# Editing a minibinder against riboflavin kinase

The starting design is a 63-residue minibinder that rests two strands, a loop and a helix against riboflavin kinase from Pseudomonadota. Every structure and binding outcome described here is computed, not measured.

Target sequence: MMTDTTRIELEGHVCPGRGEAAGFTSLEWVIVEFRKALGFIPWPGTFNLRMRGASWDRARRRLRATAGIPIAPRAGFCAAKCFGVHIAGHLTGAVVFPAMPDYPDDKFEIVAPLPIRETLGLQDGDLVNLSLDLATSARRGGLPA

Starting binder sequence: MLLAEFERNGFTQRLYRNEDGQYVLFLEFDGKEYEAIFLIDDLEIVKKIMDRLEDYASGLARR

Predicted complex (target, then binder):
């Protein structure tokens, strides 16, 4: 039975970013690709969460096996895939997973059309609920037809 | 329709309600235009988010 359309509920704790996301998300080709794939222009930088625990380990494995919404590689940058996310039940964004073998196991990087941390009044360590959309066929704007 | 507007030092917020009854916020900053669709339908919460964005913009325009 096909059960490939699901949402998964996750929690993470706000953490600082690595400082380079604002430059990356400001590149013109990145903006074009994110707008095309996600339907919004990302505010520079990422909203970062630290993820851990056994349920995260299982979810991470499922996310690795799921196609997601592709972001094409360019100019020395690897490909990435994204999943739509509801952030704290307030706003829609997308979690981004670069196709890098050394990408950290406990990191969520989220792009959104406004500065999430500042607009929701969040600080390092705050617990944030997420609802991820794993649909690969019905909801992908870039689904080949 | 336009429900609220803020403009200060190159930072603009315009709040609309779309055909689906969702609150939509347009942000203009640094030559770019951003569009956020809210999952919540509580205008008071949306306005508080806009207030935080105004405070954020004040920090960006600091002199």
């Amino acid at each position: 039975m096909m059960t490939d359309t699901t949402r998964i509920e996750l929690e993470g704790h706000v953490c600082p970013g690595r400082g380079e996301a604002a430059g990356f998300t400001s590149l013109e080709w990145v903006i074009v690709e994110f707008r095309k794939a996600l339907g919004f222009i990302p505010w520079p930088g990422t909203f970062n969460l630290r993820m851990r625990g056994a349920s995260w380990d299982r979810a991470r494995r499922r996310l690795r096996a799921t196609a997601g919404i592709p972001i094409a590689p360019r100019a020395g940058f690897c490909a990435a895939k994204c999943f739509g996310v509801h952030i704290a039940g307030h706003l829609t964004g997308a979690v981004v997973f670069p196709a890098m073998p050394d990408y950290p196991d406990d990191k969520f990087e989220i792009v959104a059309p406004l500065p999430i941390r500042e607009t929701l009044g969040l600080q390092d360590g705050d617990l944030v609920n997420l609802s991820l959309d794993l649909a690969t066929s019905a909801r992908r704007g870039g689904l080949p037809a | 329709m336009l429900l609220a507007e803020f403009e200060r030092n190159g930072f603009t917020q315009r709040l609309y309600r779309n055909e689906d009854g969702q609150y939509v916020l347009f942000l203009e900053f640094d030559g770019k235009e951003y569009e956020a669709i809210f999952l919540i339908d509580d205008l008071e919460i949306v306005k508080k988010i806009m207030d935080r964005l105004e405070d954020y913009a004040s920090g960006l325009a600091r002199r």

On the binder's strands, L27, F29, Y34 and A36 cover a largely nonpolar target patch around W43, P113 and L114, while K32 reaches target I31. Binder loop residues F38, L39 and I40 meet the target strand carrying H90 and L91. From the binder's helix, I49, R52, L53 and Y56 lie along the target between L114 and L120.

## Round 1: L25F/A36P

Binder L25, on the third strand, only grazes target L114. A36, on the fourth, sits against target P113 and L114.

Predicted binding is much weaker than for the starting design, and the variant has no reliable placement. Proline lacks a backbone NH and may distort the strand, although the bulkier F25 could also contribute.

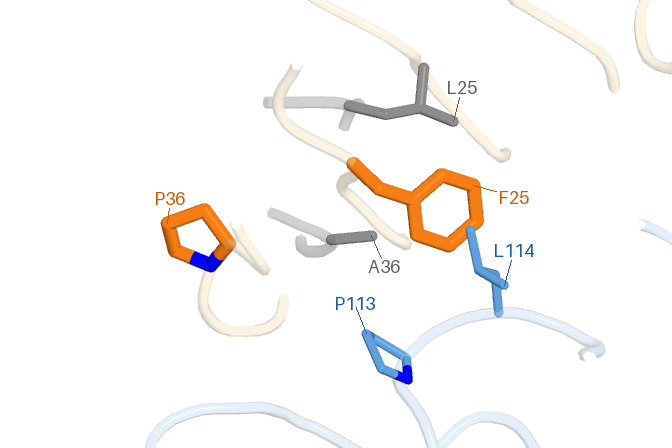
A36P and L25F laid onto the earlier pose near target P113 and L114, with old side chains gray, new ones orange and target residues blue. Each close-up shows one of several predicted models, with close polar atoms joined by dashes; only those that persist from model to model count as bonds in the text.

## Round 2: Y34Q/E35K/L39R

Binder Y34 lies across target I41 through P44 and P113, while E35 skims target F40 and P113. Loop residue L39 contacts target H86, G89, H90 and L91, with a backbone hydrogen bond to H90.

The variant underperforms badly in silico and finds no convincing pose. Replacing both an aromatic ring and a leucine with polar side chains probably removes too much nonpolar contact.

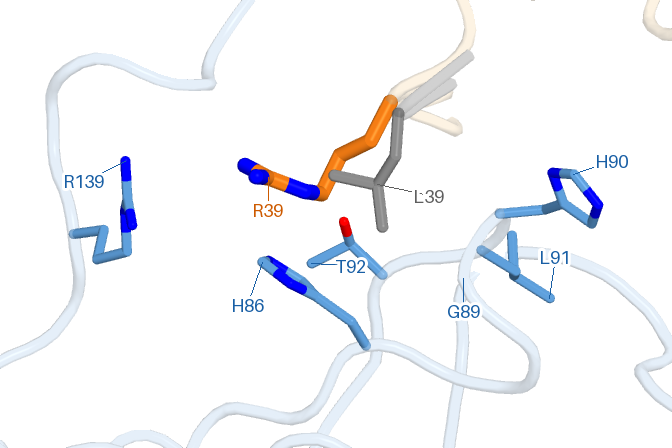
L39R beside target H86, G89, H90, L91 and T92.

## Round 3: Y34F/Y56N

Both binder tyrosines touch target W43: Y34 from the fourth strand, and Y56 from the helix, where it also meets target P115 and E118.

Predicted affinity is lower. The binder adopts another pose, with F34 against target G39 and F40 and N56 hardly reaching target W43 and P44. Losing the ring at 56 may loosen the hold around W43, but the lost hydroxyl at 34 cannot be excluded.

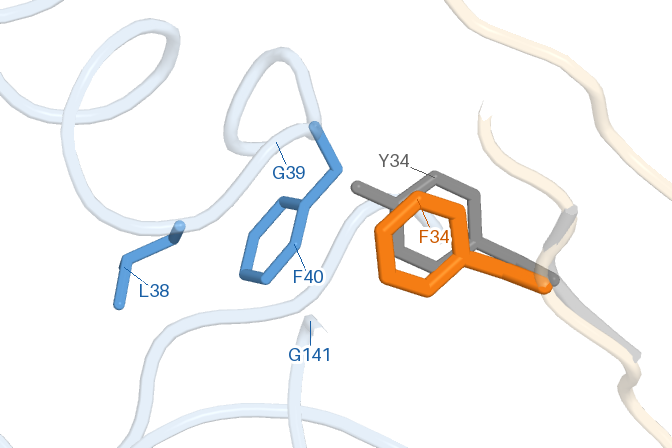
Y34F near target G39 and F40, with the old binder laid onto the new pose.

## Round 4: F38L/Y56F

Binder F38, in the loop, leans on target L91, and Y56 rests against target W43, P115 and E118.

Predicted binding is stronger, and this variant becomes the running best. F56 keeps all the tyrosine's partners, L38 only brushes target H90 and L91, and binder F11 now reaches target W43. A plain phenyl ring may suit the tryptophan and proline surface better, though the two edits' effects cannot be separated.

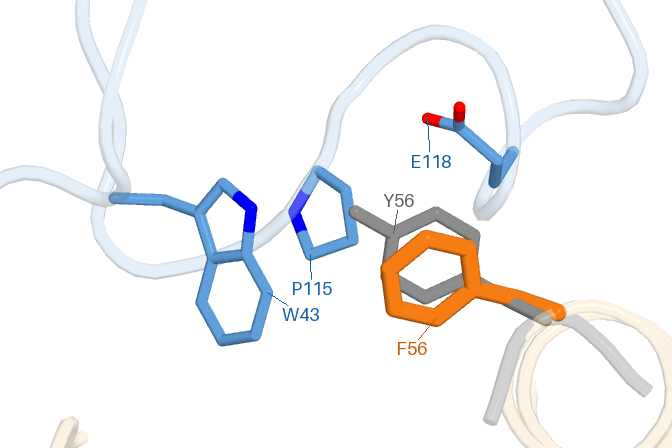
Y56F beside target W43, P115 and E118.

## Round 5: L39T/I40T

In the binder's loop, L39 contacts target H86 and G89 through L91, and I40 lies on target H90.

Predicted affinity is essentially unchanged, so neither edit is kept. T39 retains the backbone pairing and adds hydrogen bonds to the backbone of target G89, H90 and L91. T40 stays on H90, joined by binder I45. The new bonds may only repay the cost of shedding water and losing leucine's contacts.

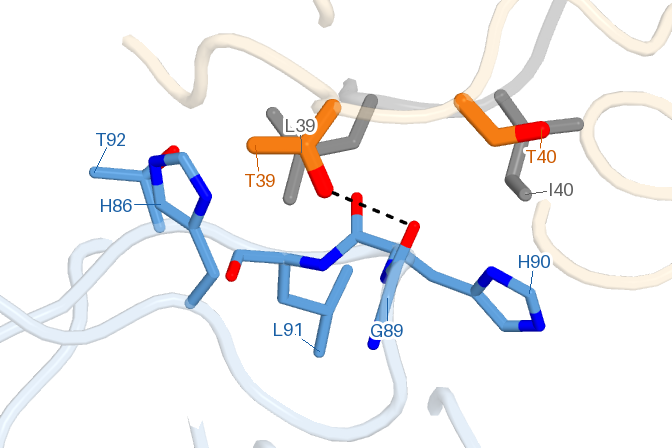
L39T and I40T along target H86, G89, H90 and L91.

## Round 6: F29I/R52Q/L53Y

Binder F29 touches target W43. On the helix, R52 contacts target E118 and L120 and hydrogen bonds to the T119 backbone, while L53 meets target P115.

Predicted binding is far weaker, with no dependable pose. Plausible causes include losing a ring beside W43, shortening the arginine and crowding the helix face with tyrosine.

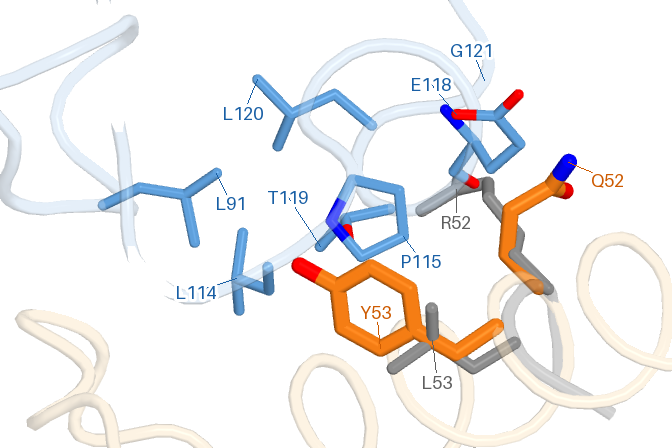
R52Q and L53Y laid onto the earlier pose near target P115, E118, T119 and L120.

## Round 7: L39T/I40T/K48R

The edits at binder L39 and I40, both against target H90, return with one at K48, a helix residue without consistent target contact.

The variant performs about as well as the running best in silico and is not adopted. T39 hydrogen bonds to the backbone of target G89 and H90, and R48 remains unengaged. Binder I37 gains a backbone hydrogen bond to target T92 as R52 loses its bond to target T119, so gains and losses may cancel.

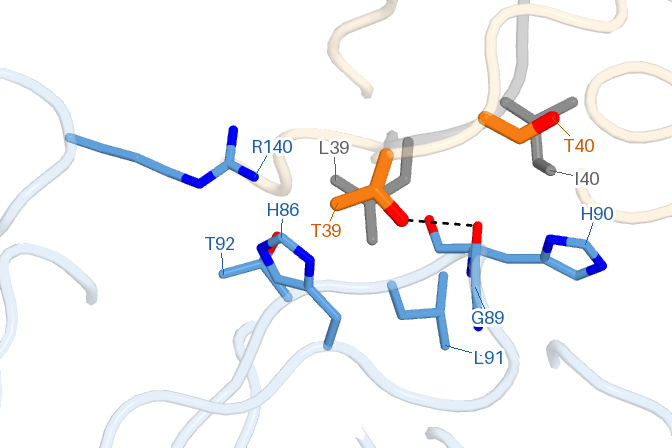
L39T and I40T near target G89, H90, L91 and T92.

## Round 8: Y34R/I45V/R52Y

Binder Y34 covers target I41 through P44 and P113, I45 grazes target H90, and R52 hydrogen bonds to the target's T119 backbone.

Predicted affinity is much lower. R34 keeps most of the tyrosine's partners and bonds to the target's P42 backbone, but Y52 lacks the T119 bond and binder F11 leaves target W43. A flexible, charged chain is probably a poor substitute for the ring at 34, though the other edits may share the cost.

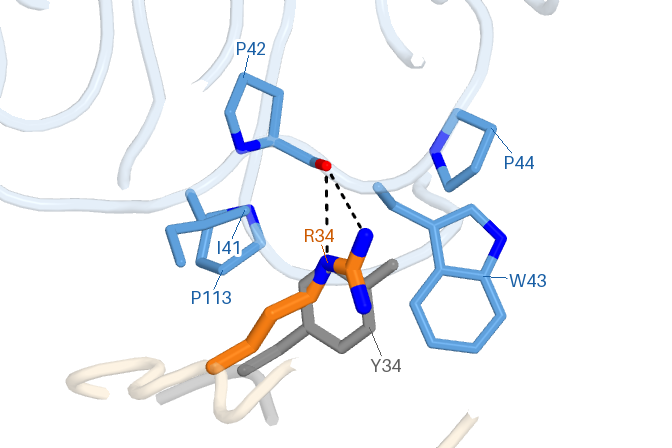
Y34R against target I41, P42, W43, P44 and P113.

## Round 9: F11L/L25M/F56N

Binder F11 and F56 both rest on target W43, with F56 also meeting P115 and E118. Binder L25 lightly touches target L114.

This combination greatly underperforms in silico and cannot be placed with confidence. Removing two rings from around W43 is a likely reason, consistent with round 3, which also carries N56.

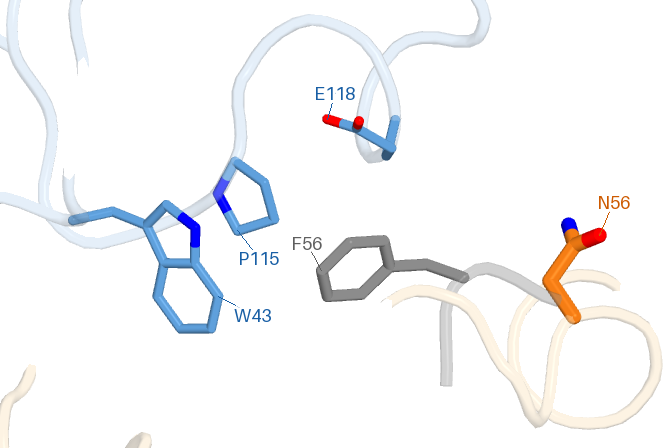
F56N laid onto the earlier pose beside target W43, P115 and E118.

## Round 10: Y34L/L39H

Binder Y34 spans the target's W43 loop and P113, while L39 sits among target H86, G89, H90 and L91.

The result is far weaker predicted binding. L34 no longer reaches target P42 or P44. H39 hydrogen bonds to target H86 and T92 but gives up G89 and L91. The added polar bonds apparently fail to offset the reduced packing at the two sites.

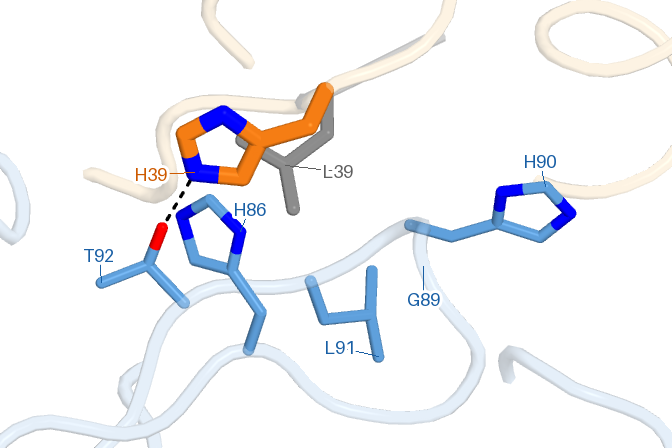
L39H among target H86, G89, H90, L91 and T92.

## Round 11: L25Y/E35D/I40L

Binder L25 and E35 make only glancing contact with target L114 and P113, respectively, and I40 lies against target H90.

Predicted affinity is lower. Y25 settles on target L114, D35 forms a salt bridge with target R140, and L40 stays on H90. However, binder F11 loses target W43 and binder L39 loses target L91, which may outweigh the new contacts.

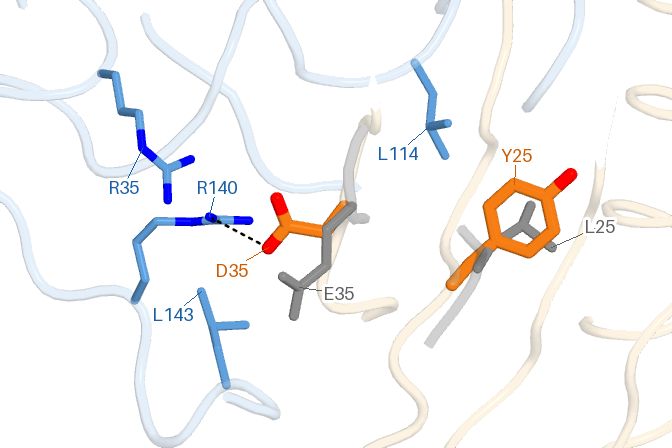
E35D and L25Y with target R35, L114, R140 and L143.

## Round 12: E33L/A36Y

On the binder's fourth strand, E33 skims target I41, and the methyl group of A36 fits against target P113 and L114.

The variant underperforms by a wide margin in silico. Y36 keeps alanine's partners, extends to target L91 and T92, and hydrogen bonds to the T92 backbone, while binder L39 loses target G89. These contacts do not explain so large a drop; the ring may strain a tight fit.

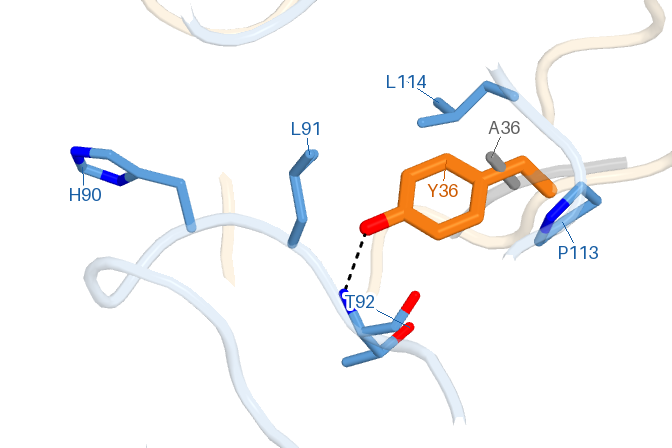
A36Y near target L91, T92, P113 and L114.

## Round 13: I45V/F56Y

On the binder's helix, I45 just reaches target H90, and F56 lies against target W43, P115 and E118.

Predicted binding is weaker, even though Y56 keeps those partners and adds a hydrogen bond to W43. V45 remains marginal. Together with round 4, this suggests a preference for phenylalanine at 56, perhaps because a hydroxyl is costly to bury, but both comparisons include a second edit.

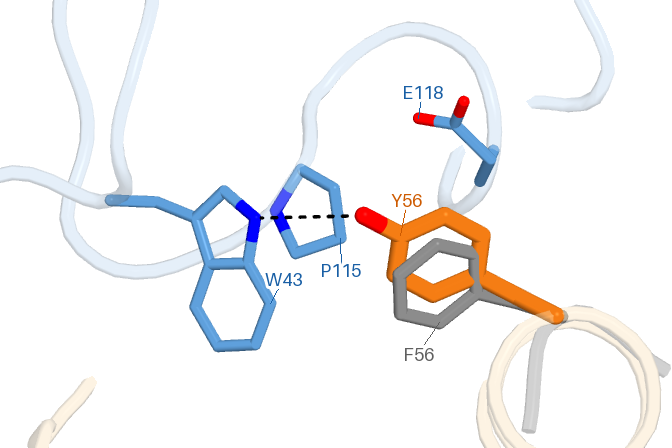
F56Y beside target W43, P115 and E118.

## Round 14: K32R/L39A/I40T

Binder K32, on the fourth strand, touches target I31. In the loop, L39 and I40 sit on the target strand around H90.

The variant outperforms the running best in silico and replaces it. R32 keeps I31, adding a salt bridge with target E28 and a hydrogen bond to the target's S26 backbone. A39 preserves the backbone pairing with target H90, which binder T40 and I45 also touch. Binder I37 bonds to target T92, while R52 loses its bond to target T119.

Arginine's ability to engage several oxygen atoms may help, as may a smaller residue at 39. No edit is isolated, although I40T also appears in two variants that bring no gain.

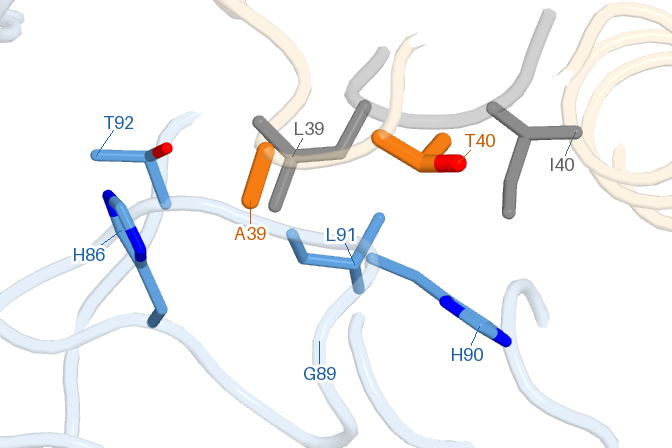
L39A and I40T along target H86, G89, H90, L91 and T92.

## Round 15: R52M/L53S

On the binder's helix, R52 now rests against target T119 and L120, and L53 against target P115.

Predicted affinity is far lower than for the new running best. The pose changes, leaving M52 on target P115 and T119 and S53 without lasting contact. Serine is probably too small and polar to seat the helix, and losing the arginine may add to this.

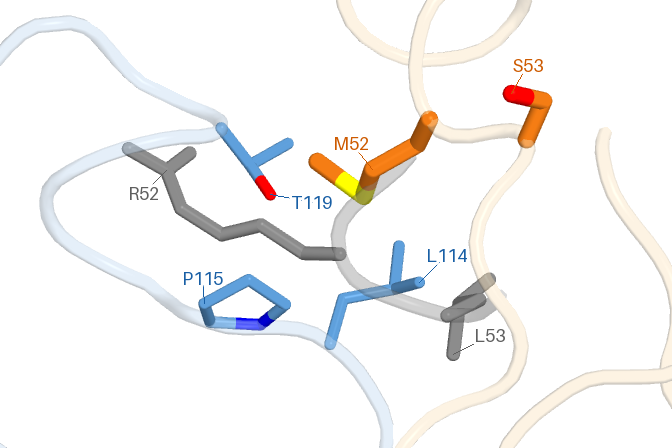
R52M and L53S near target L114, P115 and T119, with the old binder laid onto the new pose.

## Round 16: F29P/Y34D/L53V

Binder F29 and Y34 both contact target W43, with Y34 also covering I41, P42 and P113. Binder L53 meets target P115.

Much weaker binding is predicted, and no trustworthy pose emerges. Proline may disrupt the third strand, while aspartate would bring a charge to a nonpolar patch.

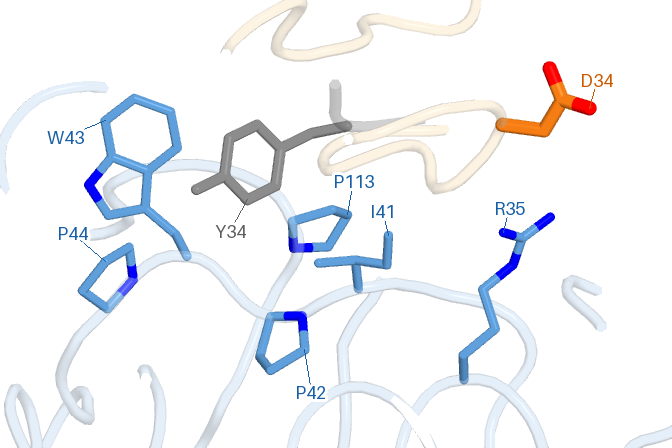
Y34D laid onto the earlier pose near target I41, P42, W43 and P113.

## Round 17: F11Y/R32G/A36H

Binder F11 touches target W43, R32 engages target S26, E28 and I31, and A36 sits against target P113 and L114.

The variant severely underperforms in silico, and its placement is uncertain. Glycine cannot supply arginine's side-chain bonds, and histidine may be too large at 36, as tyrosine may be in round 12.

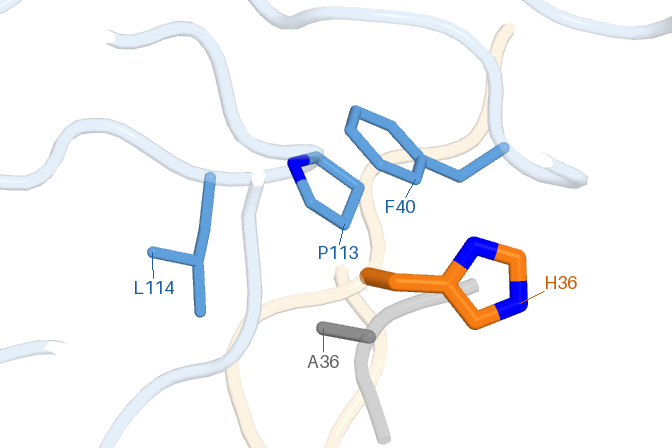
A36H laid onto the earlier pose near target F40, P113 and L114.

## Round 18: D41Q/E54M

Neither D41 in the binder's loop nor E54 on its helix makes sustained contact with the target.

Predicted affinity stays about level, and the edits are not kept. Q41 and M54 also stay off the interface, which probably explains the tolerance, although binder A39 loses contact with target L91.

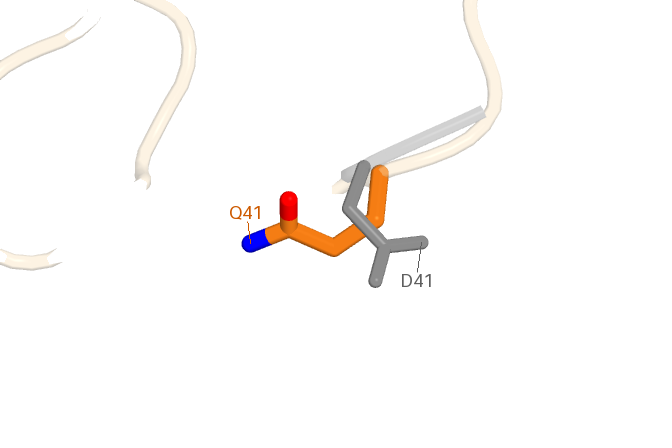
D41Q, with no target residue close enough to be drawn.

## The final design

The overall best is the round 14 design, carrying K32R/F38L/L39A/I40T/Y56F. Its predicted binding is much stronger than the starting design's, and its interface is modelled with confidence.

Final binder sequence: MLLAEFERNGFTQRLYRNEDGQYVLFLEFDGREYEAILATDDLEIVKKIMDRLEDFASGLARR

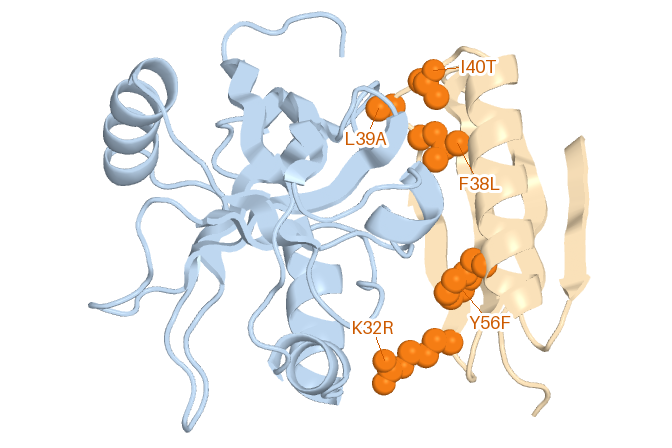
The final complex, with the target pale blue, the binder pale orange and side chains that differ from the start as orange spheres.

## What this target wants from a binder

The predictions favor aromatic rings around target W43, supplied by binder F11, F29, Y34 and F56, with phenylalanine apparently preferred at 56. Along target P113 to P115, they favor nonpolar L27 and L53 and a small A36 on the binder. Arginine suits binder position 32, near target S26 and E28, and position 52, against target T119 and L120. At target H90, the favored binder loop keeps its backbone pairing and carries the compact A39 and T40.

Because the edits come in groups, these preferences are inferences. The predictions argue against strand prolines, bulk at 36, a small polar residue at 53, and replacing the rings around target W43 with nonaromatic side chains. Extra hydrogen bonds or salt bridges do not reliably raise predicted affinity, especially when existing packing is lost.